Interviewer: The target is glutaredoxin from Pseudomonadota: MPTITMYSTRSCPFCVQAENLLARKGLAVNKILVDQNPDEFATMIARSARRSVPQIFIGEQHVGGFTDLLALDQSGQLPQWLAQG

The starting minibinder is: LNRLGLNRNFSRRDRRDFRRFLREFPDEARELRRLARFVVRNPSDENIRIFLDVLKYAAAIADIRMLKVMAEQ

A model of the two together, with the target as the first chain:
Amino acid sequence: MPTITMYSTRSCPFCVQAENLLARKGLAVNKILVDQNPDEFATMIARSARRSVPQIFIGEQHVGGFTDLLALDQSGQLPQWLAQG
Amino acid sequence: LNRLGLNRNFSRRDRRDFRRFLREFPDEARELRRLARFVVRNPSDENIRIFLDVLKYAAAIADIRMLKVMAEQ
Repeated sequence: MPTITMYSTRSCPFCVQAENLLARKGLAVNKILVDQNPDEFATMIARSARRSVPQIFIGEQHVGGFTDLLALDQSGQLPQWLAQG
Repeated sequence: LNRLGLNRNFSRRDRRDFRRFLREFPDEARELRRLARFVVRNPSDENIRIFLDVLKYAAAIADIRMLKVMAEQ
């Protein structure tokens, strides 16, 4: 099972929904808070080329934000991403 | 649970505050529009519930964030 990483903040409605979706799928998430950690914020930008949260990774693969995760799940592609890590 | 996003009685003040929020938090506004478009193209009870929950949470956060912005001015 690949590590699922989510860059997040404490007050982020899309982050809450992404976490809920992953929990409903039985998937544990490594949540990294960036709102008071400038090094982790810089890492998120370097990995995603984005400044917004959430940013979700399955292994090293960049999923995107919540809407991207929702689309990936509802299109039936999430198991394929999990198998590839 | 049509309180915010589907409320046709949305006051002029509420609409103005929401538009100000969208202007001041452009990343959140962009993601909200992306989600709305996805839900319109893929309507289901689940997707509509997800959208409404995001709106409800975002409205609560917007009130807190606007207070912080005003306090820093």

Designer: Nothing here is measured; all structures and effects on binding are computed predictions.

Interviewer: The first round makes E31->W and L32->W in binder helix 3, where both residues rest against target F14. Is that likely to strengthen binding?

Designer: No, it is predicted to weaken binding greatly. No reliable bound arrangement emerges, perhaps because two tryptophans crowd the space around target F14.

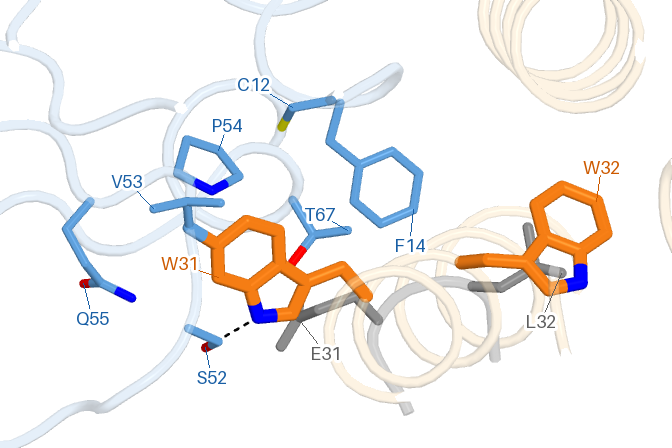
Binder E31->W and L32->W near target F14, with old side chains gray, new ones orange and target residues blue. The close-ups each come from a single predicted structure, whose polar contacts are dashed; some don't hold up in repeat predictions, and the text doesn't count them.

Interviewer: Next come R34->N, I50->L, V54->S and Y57->W. Binder R34 forms a salt bridge with target D68, while the others, in helix 4, cover target P13, F14, V16, Q17 and F66. Is binding better or worse than with the parent sequence?

Designer: Worse, as modelled. The salt bridge goes, as does packing on target V16 and Q17. Those losses may outweigh new contacts with target T67 and L70.

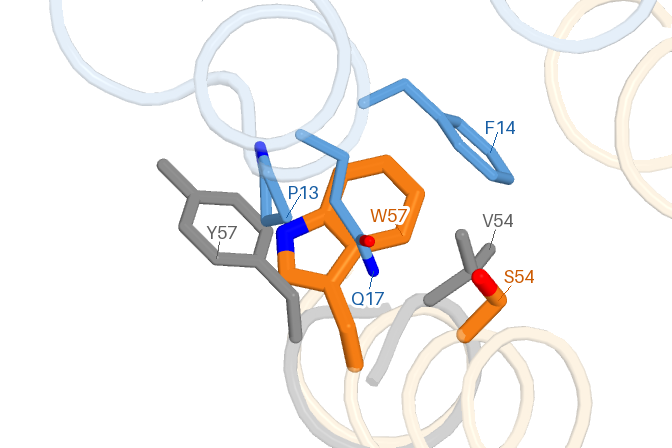
Binder Y57->W and V54->S near target P13, F14 and Q17, with the old binder overlaid on the new pose.

Interviewer: Would L32->I with F38->L mature affinity? Binder L32 touches target F14, and binder F38 lies across a target helix at T67, L70, A71 and Q74.

Designer: No, predicted affinity erodes sharply, and the binder has no dependable placement. Leucine may cover that broad patch poorly, though either change could be responsible.

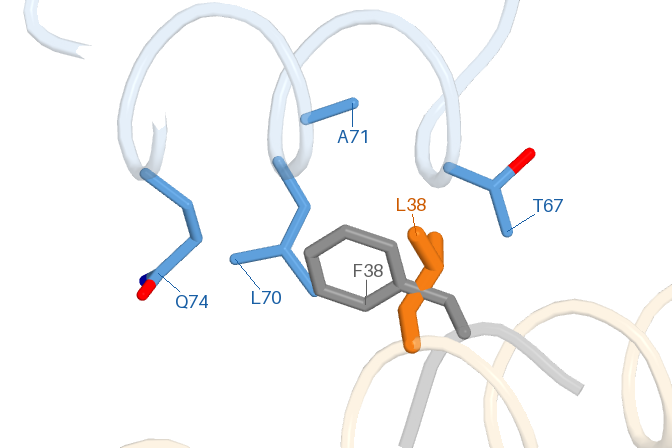
Binder F38->L beside target T67, L70, A71 and Q74.

Interviewer: R34->T and Y57->D replace the bridge to target D68 and the ring against target P13 and V16. Is stronger binding likely?

Designer: No, the prediction is neutral. Threonine meets target T67, aspartate keeps target P13, and binder E31 gains a hydrogen bond to target S52, possibly offsetting the losses.

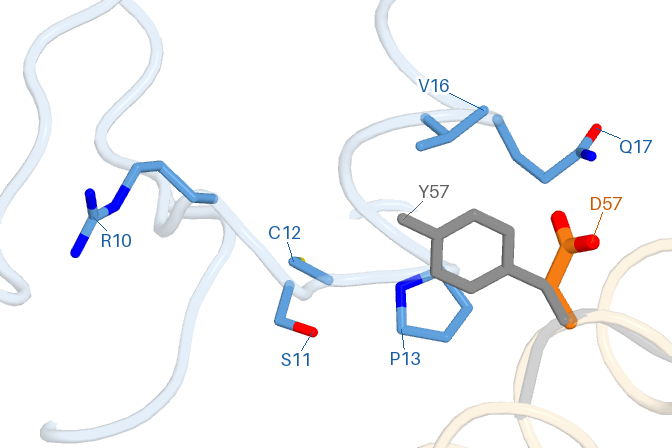
Binder Y57->D near target P13 and V16.

Interviewer: E31->Y and F38->S alter the contacts with target F14 and the patch around target L70. Better or worse?

Designer: Far worse in the prediction, with no convincing complex. Serine is small and polar, so it probably cannot replace the ring's packing, but the tyrosine may hurt too.

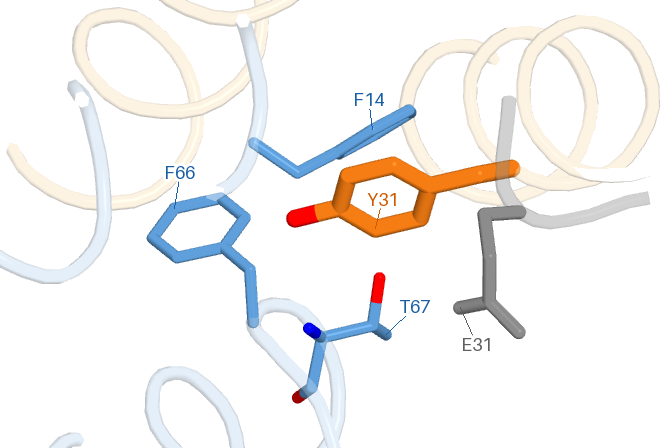
Binder E31->Y near target F14, F66 and T67, overlaid on the earlier pose.

Interviewer: Do D27->N and I61->S count as affinity-maturing? Binder D27 grazes target S52, and I61, in a binder loop, rests on target S11.

Designer: No, computed affinity stays flat. Neither new residue holds a contact, and binder R65 loses its hydrogen bond to the backbone of target S11, suggesting these contacts contribute little.

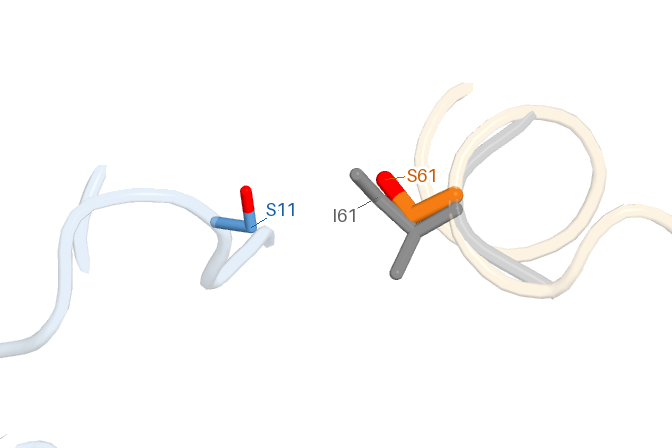
Binder I61->S near target S11.

Interviewer: Are R34->K and I61->N, at the positions touching target D68 and S11, likely to tighten binding?

Designer: No, the expected effect is neutral. Lysine keeps the positive charge and the salt bridge while also touching target T67, so it seems a fair substitute. Asparagine only brushes target S11.

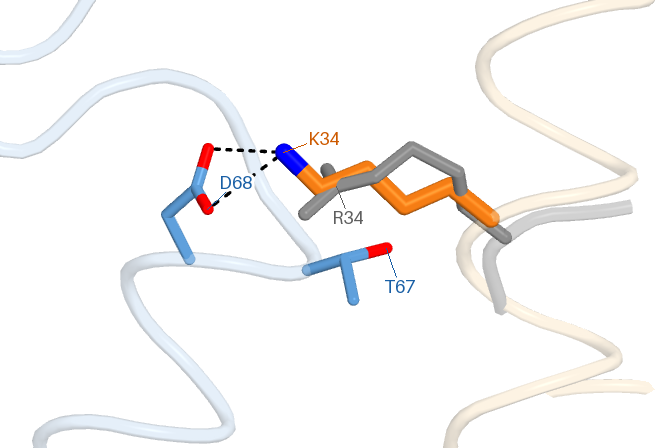
Binder R34->K beside target T67 and D68.

Interviewer: Now take L35->V, F38->Q, V54->I and A58->Y. On the target, the old residues respectively touch F14 and F66, the L70 patch, F14 and Q17, and, faintly, P13. How does this compare with the parent sequence?

Designer: Predicted binding is much worse, and no trustworthy pose appears. Shortening one hydrophobic side chain and making another polar plausibly undermines binder helix 3's grip, though no change is isolated.

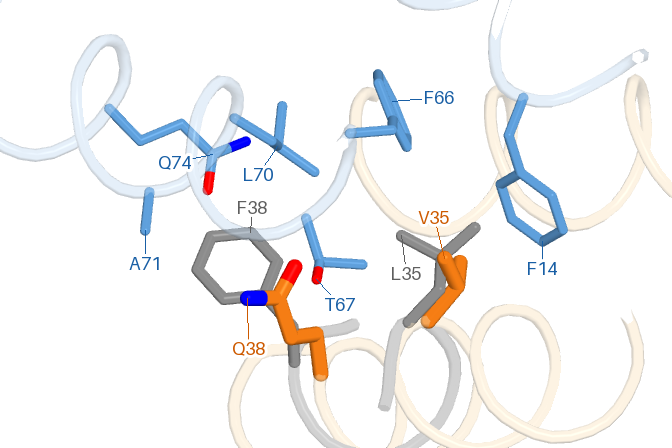
Binder L35->V and F38->Q near target F14, F66 and L70.

Interviewer: Would R41->E with Y57->H mature affinity? Binder R41 has no lasting target contact, and binder Y57 lies against target P13 and V16.

Designer: Yes, modelled affinity improves, and this becomes the parent sequence. Histidine keeps both contacts with a smaller ring, glutamate makes none, and binder R65 loses its hydrogen bond. The contacts don't explain the gain.

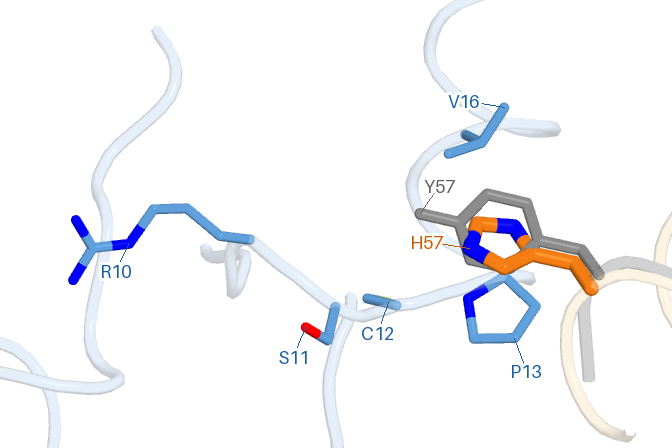
Binder Y57->H beside target P13 and V16.

Interviewer: Should E31->M and F38->I, replacing residues on target F14 and the L70 patch, strengthen binding?

Designer: No, they are predicted to weaken it severely, leaving the pose uncertain. Branched isoleucine may fit poorly where the flat ring lies, although methionine could share the blame.

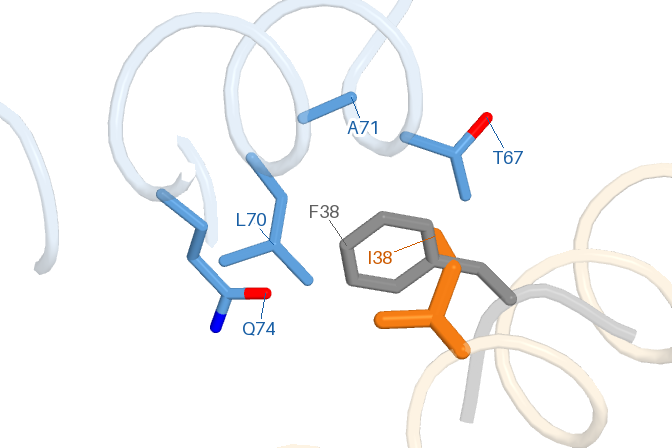
Binder F38->I beside target T67, L70, A71 and Q74.

Interviewer: In this parent sequence, binder I61 touches target S11 and P13, and binder R65 skims target S11. Do I61->M and R65->T leave binding better or worse?

Designer: Neither; computed binding looks about equal. Methionine preserves both contacts and threonine makes none, again suggesting the arginine is dispensable.

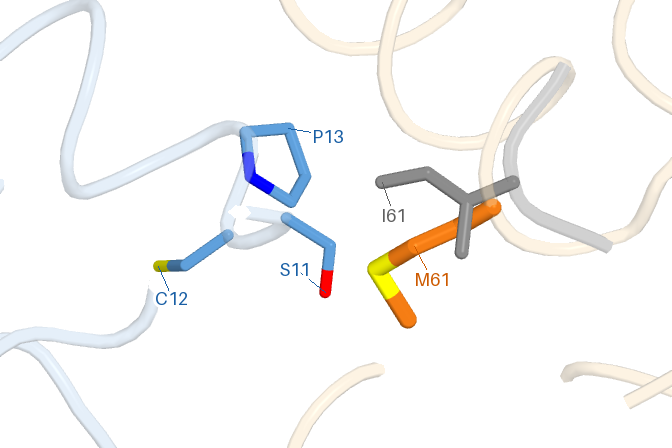
Binder I61->M near target S11, C12 and P13.

Interviewer: Consider N47->L, V54->A, A58->Y and A59->G. Binder N47 hydrogen-bonds to target Q74, V54 meets target F14 and Q17, A58 grazes target P13, and A59 has no stable contact. Does affinity mature?

Designer: Yes, it is predicted to, and all four carry forward. Leucine settles against target L70, alanine keeps target F14, and tyrosine only grazes target P13. Binder N42 now touches target Q74, and binder L35 gains a backbone hydrogen bond to target T67. Added hydrophobic packing may help, but the credit is shared.

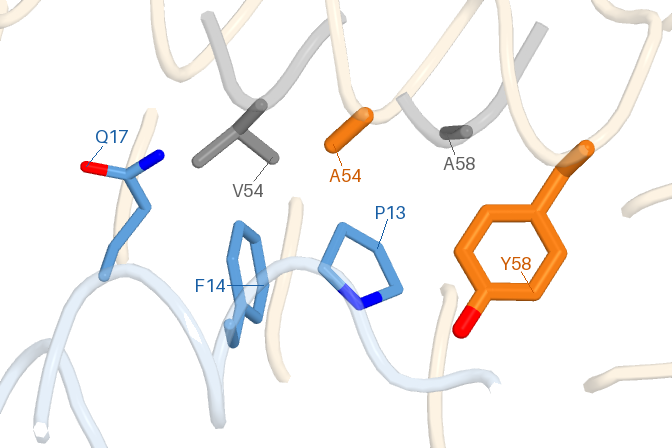
Binder V54->A and A58->Y near target P13, F14 and Q17.

Interviewer: Next are R33->Y, F38->M, A54->V and I61->A. Binder F38 covers the target's L70 patch, binder A54 touches target F14, and the others hold no contact. Is binding likely to strengthen?

Designer: No, it is modelled as about unchanged. The pose shifts: binder L35 leaves target F14 and F66, while contacts form with target Q17, S52 and T67. Flexible methionine keeps the patch except target Q74, which may be why it is tolerated.

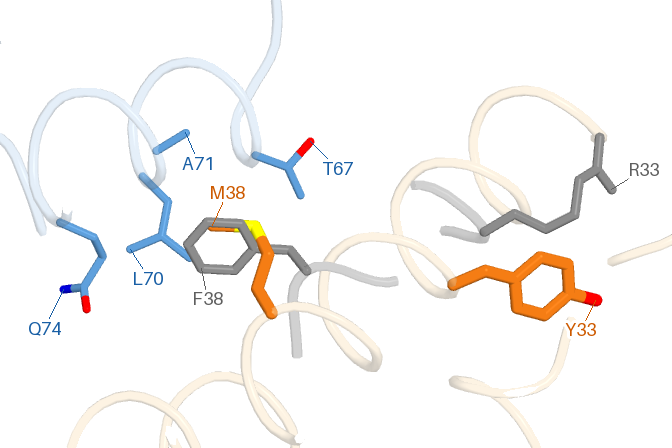
Binder F38->M and R33->Y, with target T67, L70, A71 and Q74.

Interviewer: Binder R34 now touches target T67 and sits near the like-charged target R50, while binder N42 rests on target Q74. Is R34->Q with N42->R better or worse?

Designer: Far worse, by prediction. Glutamine keeps target T67, but the new arginine hardly reaches target Q74, and binder L35 loses target F66 and its hydrogen bond. That loosening may outweigh any relief of charge repulsion.

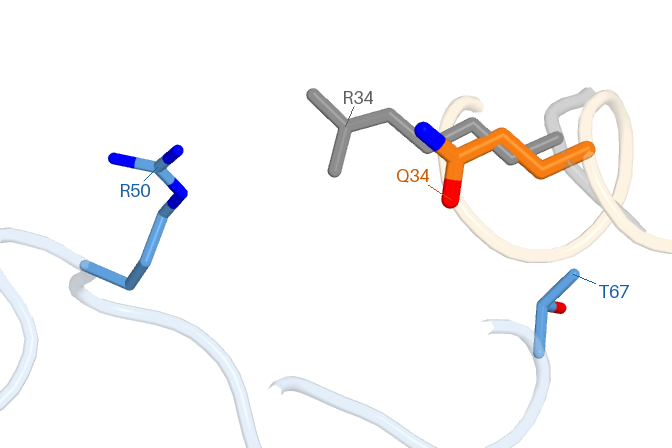
Binder R34->Q near target R50 and T67.

Interviewer: Would N42->L and A54->L, at the contacts with target Q74 and F14, be affinity-maturing?

Designer: No, expected affinity falls steeply, with no credible docking. Leucine may be too bulky beside target F14, or the binder loop may depend on its asparagine.

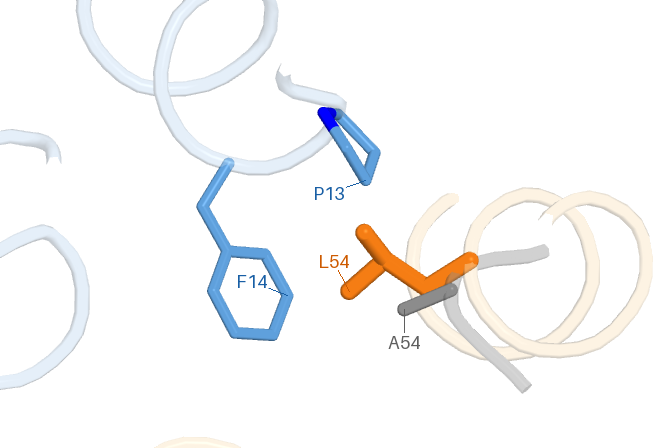
Binder A54->L near target P13 and F14, overlaid on the earlier pose.

Interviewer: R34->E reverses the charge near target R50 and T67, and F38->L replaces the ring on the target's L70 patch. Is stronger binding likely?

Designer: No, weaker binding is predicted. Glutamate touches target T67 without bridging to target R50. Leucine holds target T67 and L70 but misses A71 and Q74, so reduced coverage is a plausible cause.

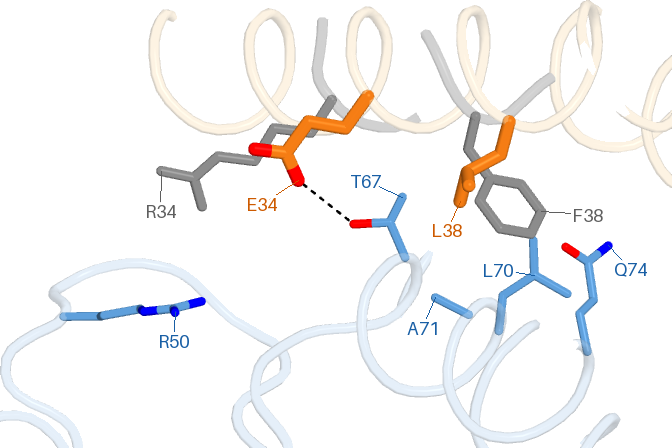
Binder F38->L and R34->E near target R50, T67 and L70.

Interviewer: Binder D27 lightly touches target R51 and S52. Binder L35 lies on target F14 and F66, with a backbone hydrogen bond to target T67. Are D27->W and L35->Y better or worse than the parent sequence?

Designer: Better, as computed, and both are kept. Tryptophan lies against target R51, and tyrosine retains both target phenylalanines, though the hydrogen bond and binder A54's contact disappear. Aromatic rings suit both arginine and other rings, so either change could supply the gain.

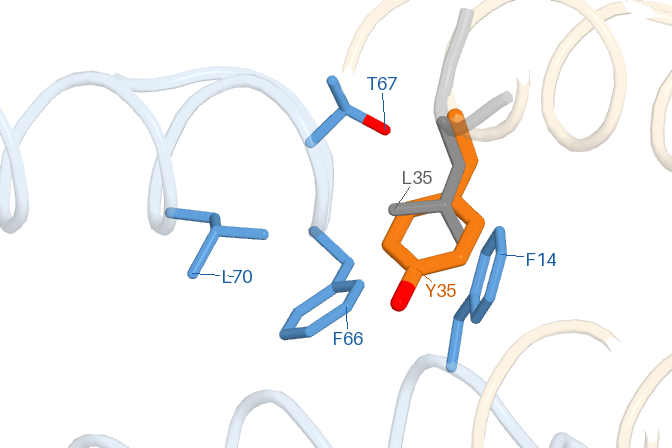
Binder L35->Y among target F14, F66, T67 and L70.

Interviewer: Would Y35->W with H57->G mature affinity? Binder Y35 sits on those phenylalanines, while binder H57 hydrogen-bonds to target S11 and touches target P13.

Designer: No, predicted affinity drops heavily, and no clear pose remains. Tryptophan may overfill its site, while glycine removes the side-chain contacts and may destabilize binder helix 4.

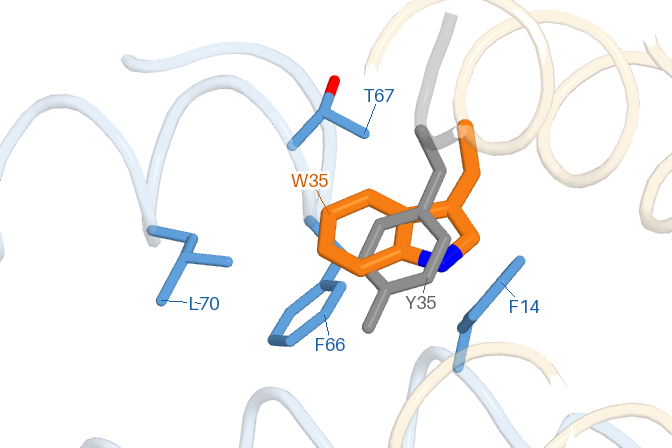
Binder Y35->W near target F14, F66, T67 and L70.

Interviewer: Which design is best overall?

Designer: The one carrying D27->W, L35->Y, R41->E, N47->L, V54->A, Y57->H, A58->Y and A59->G. It has a confidently modelled interface and is predicted to bind far better than the start.

Its sequence is: LNRLGLNRNFSRRDRRDFRRFLREFPWEARELRRYARFVVENPSDELIRIFLDALKHYGAIADIRMLKVMAEQ

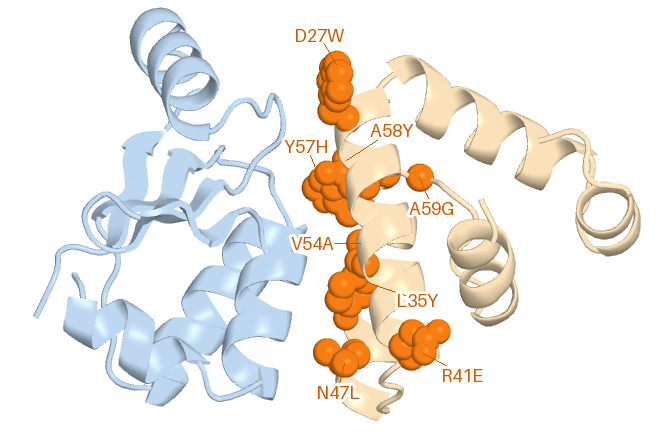
The final complex, with the target pale blue, the binder pale orange and side chains differing from the start as orange spheres.

Interviewer: What does this target want from a binder?

Designer: The predictions favor a hydrophobic center, with binder L32, Y35 and I50 around target F14 and F66, binder F38 spanning target T67, L70, A71 and Q74, and binder L47 against target L70. At the edges they favor rings: binder W27 on target R51, H57 on target S11 and P13, and Y58 on target P13. Binder R34 and E46 add salt bridges to target D68 and R24, respectively, though lysine or threonine appears tolerable at position 34. Binder position 54 suits alanine or valine, while 61 and 65 seem permissive.

Because changes come in groups, individual blame is uncertain. Still, the predictions disfavor small, polar or branched replacements for binder F38, large hydrophobic residues at 31, anything bigger than valine at 54, tryptophan at 35, glycine at 57, and replacing binder L32 or N42.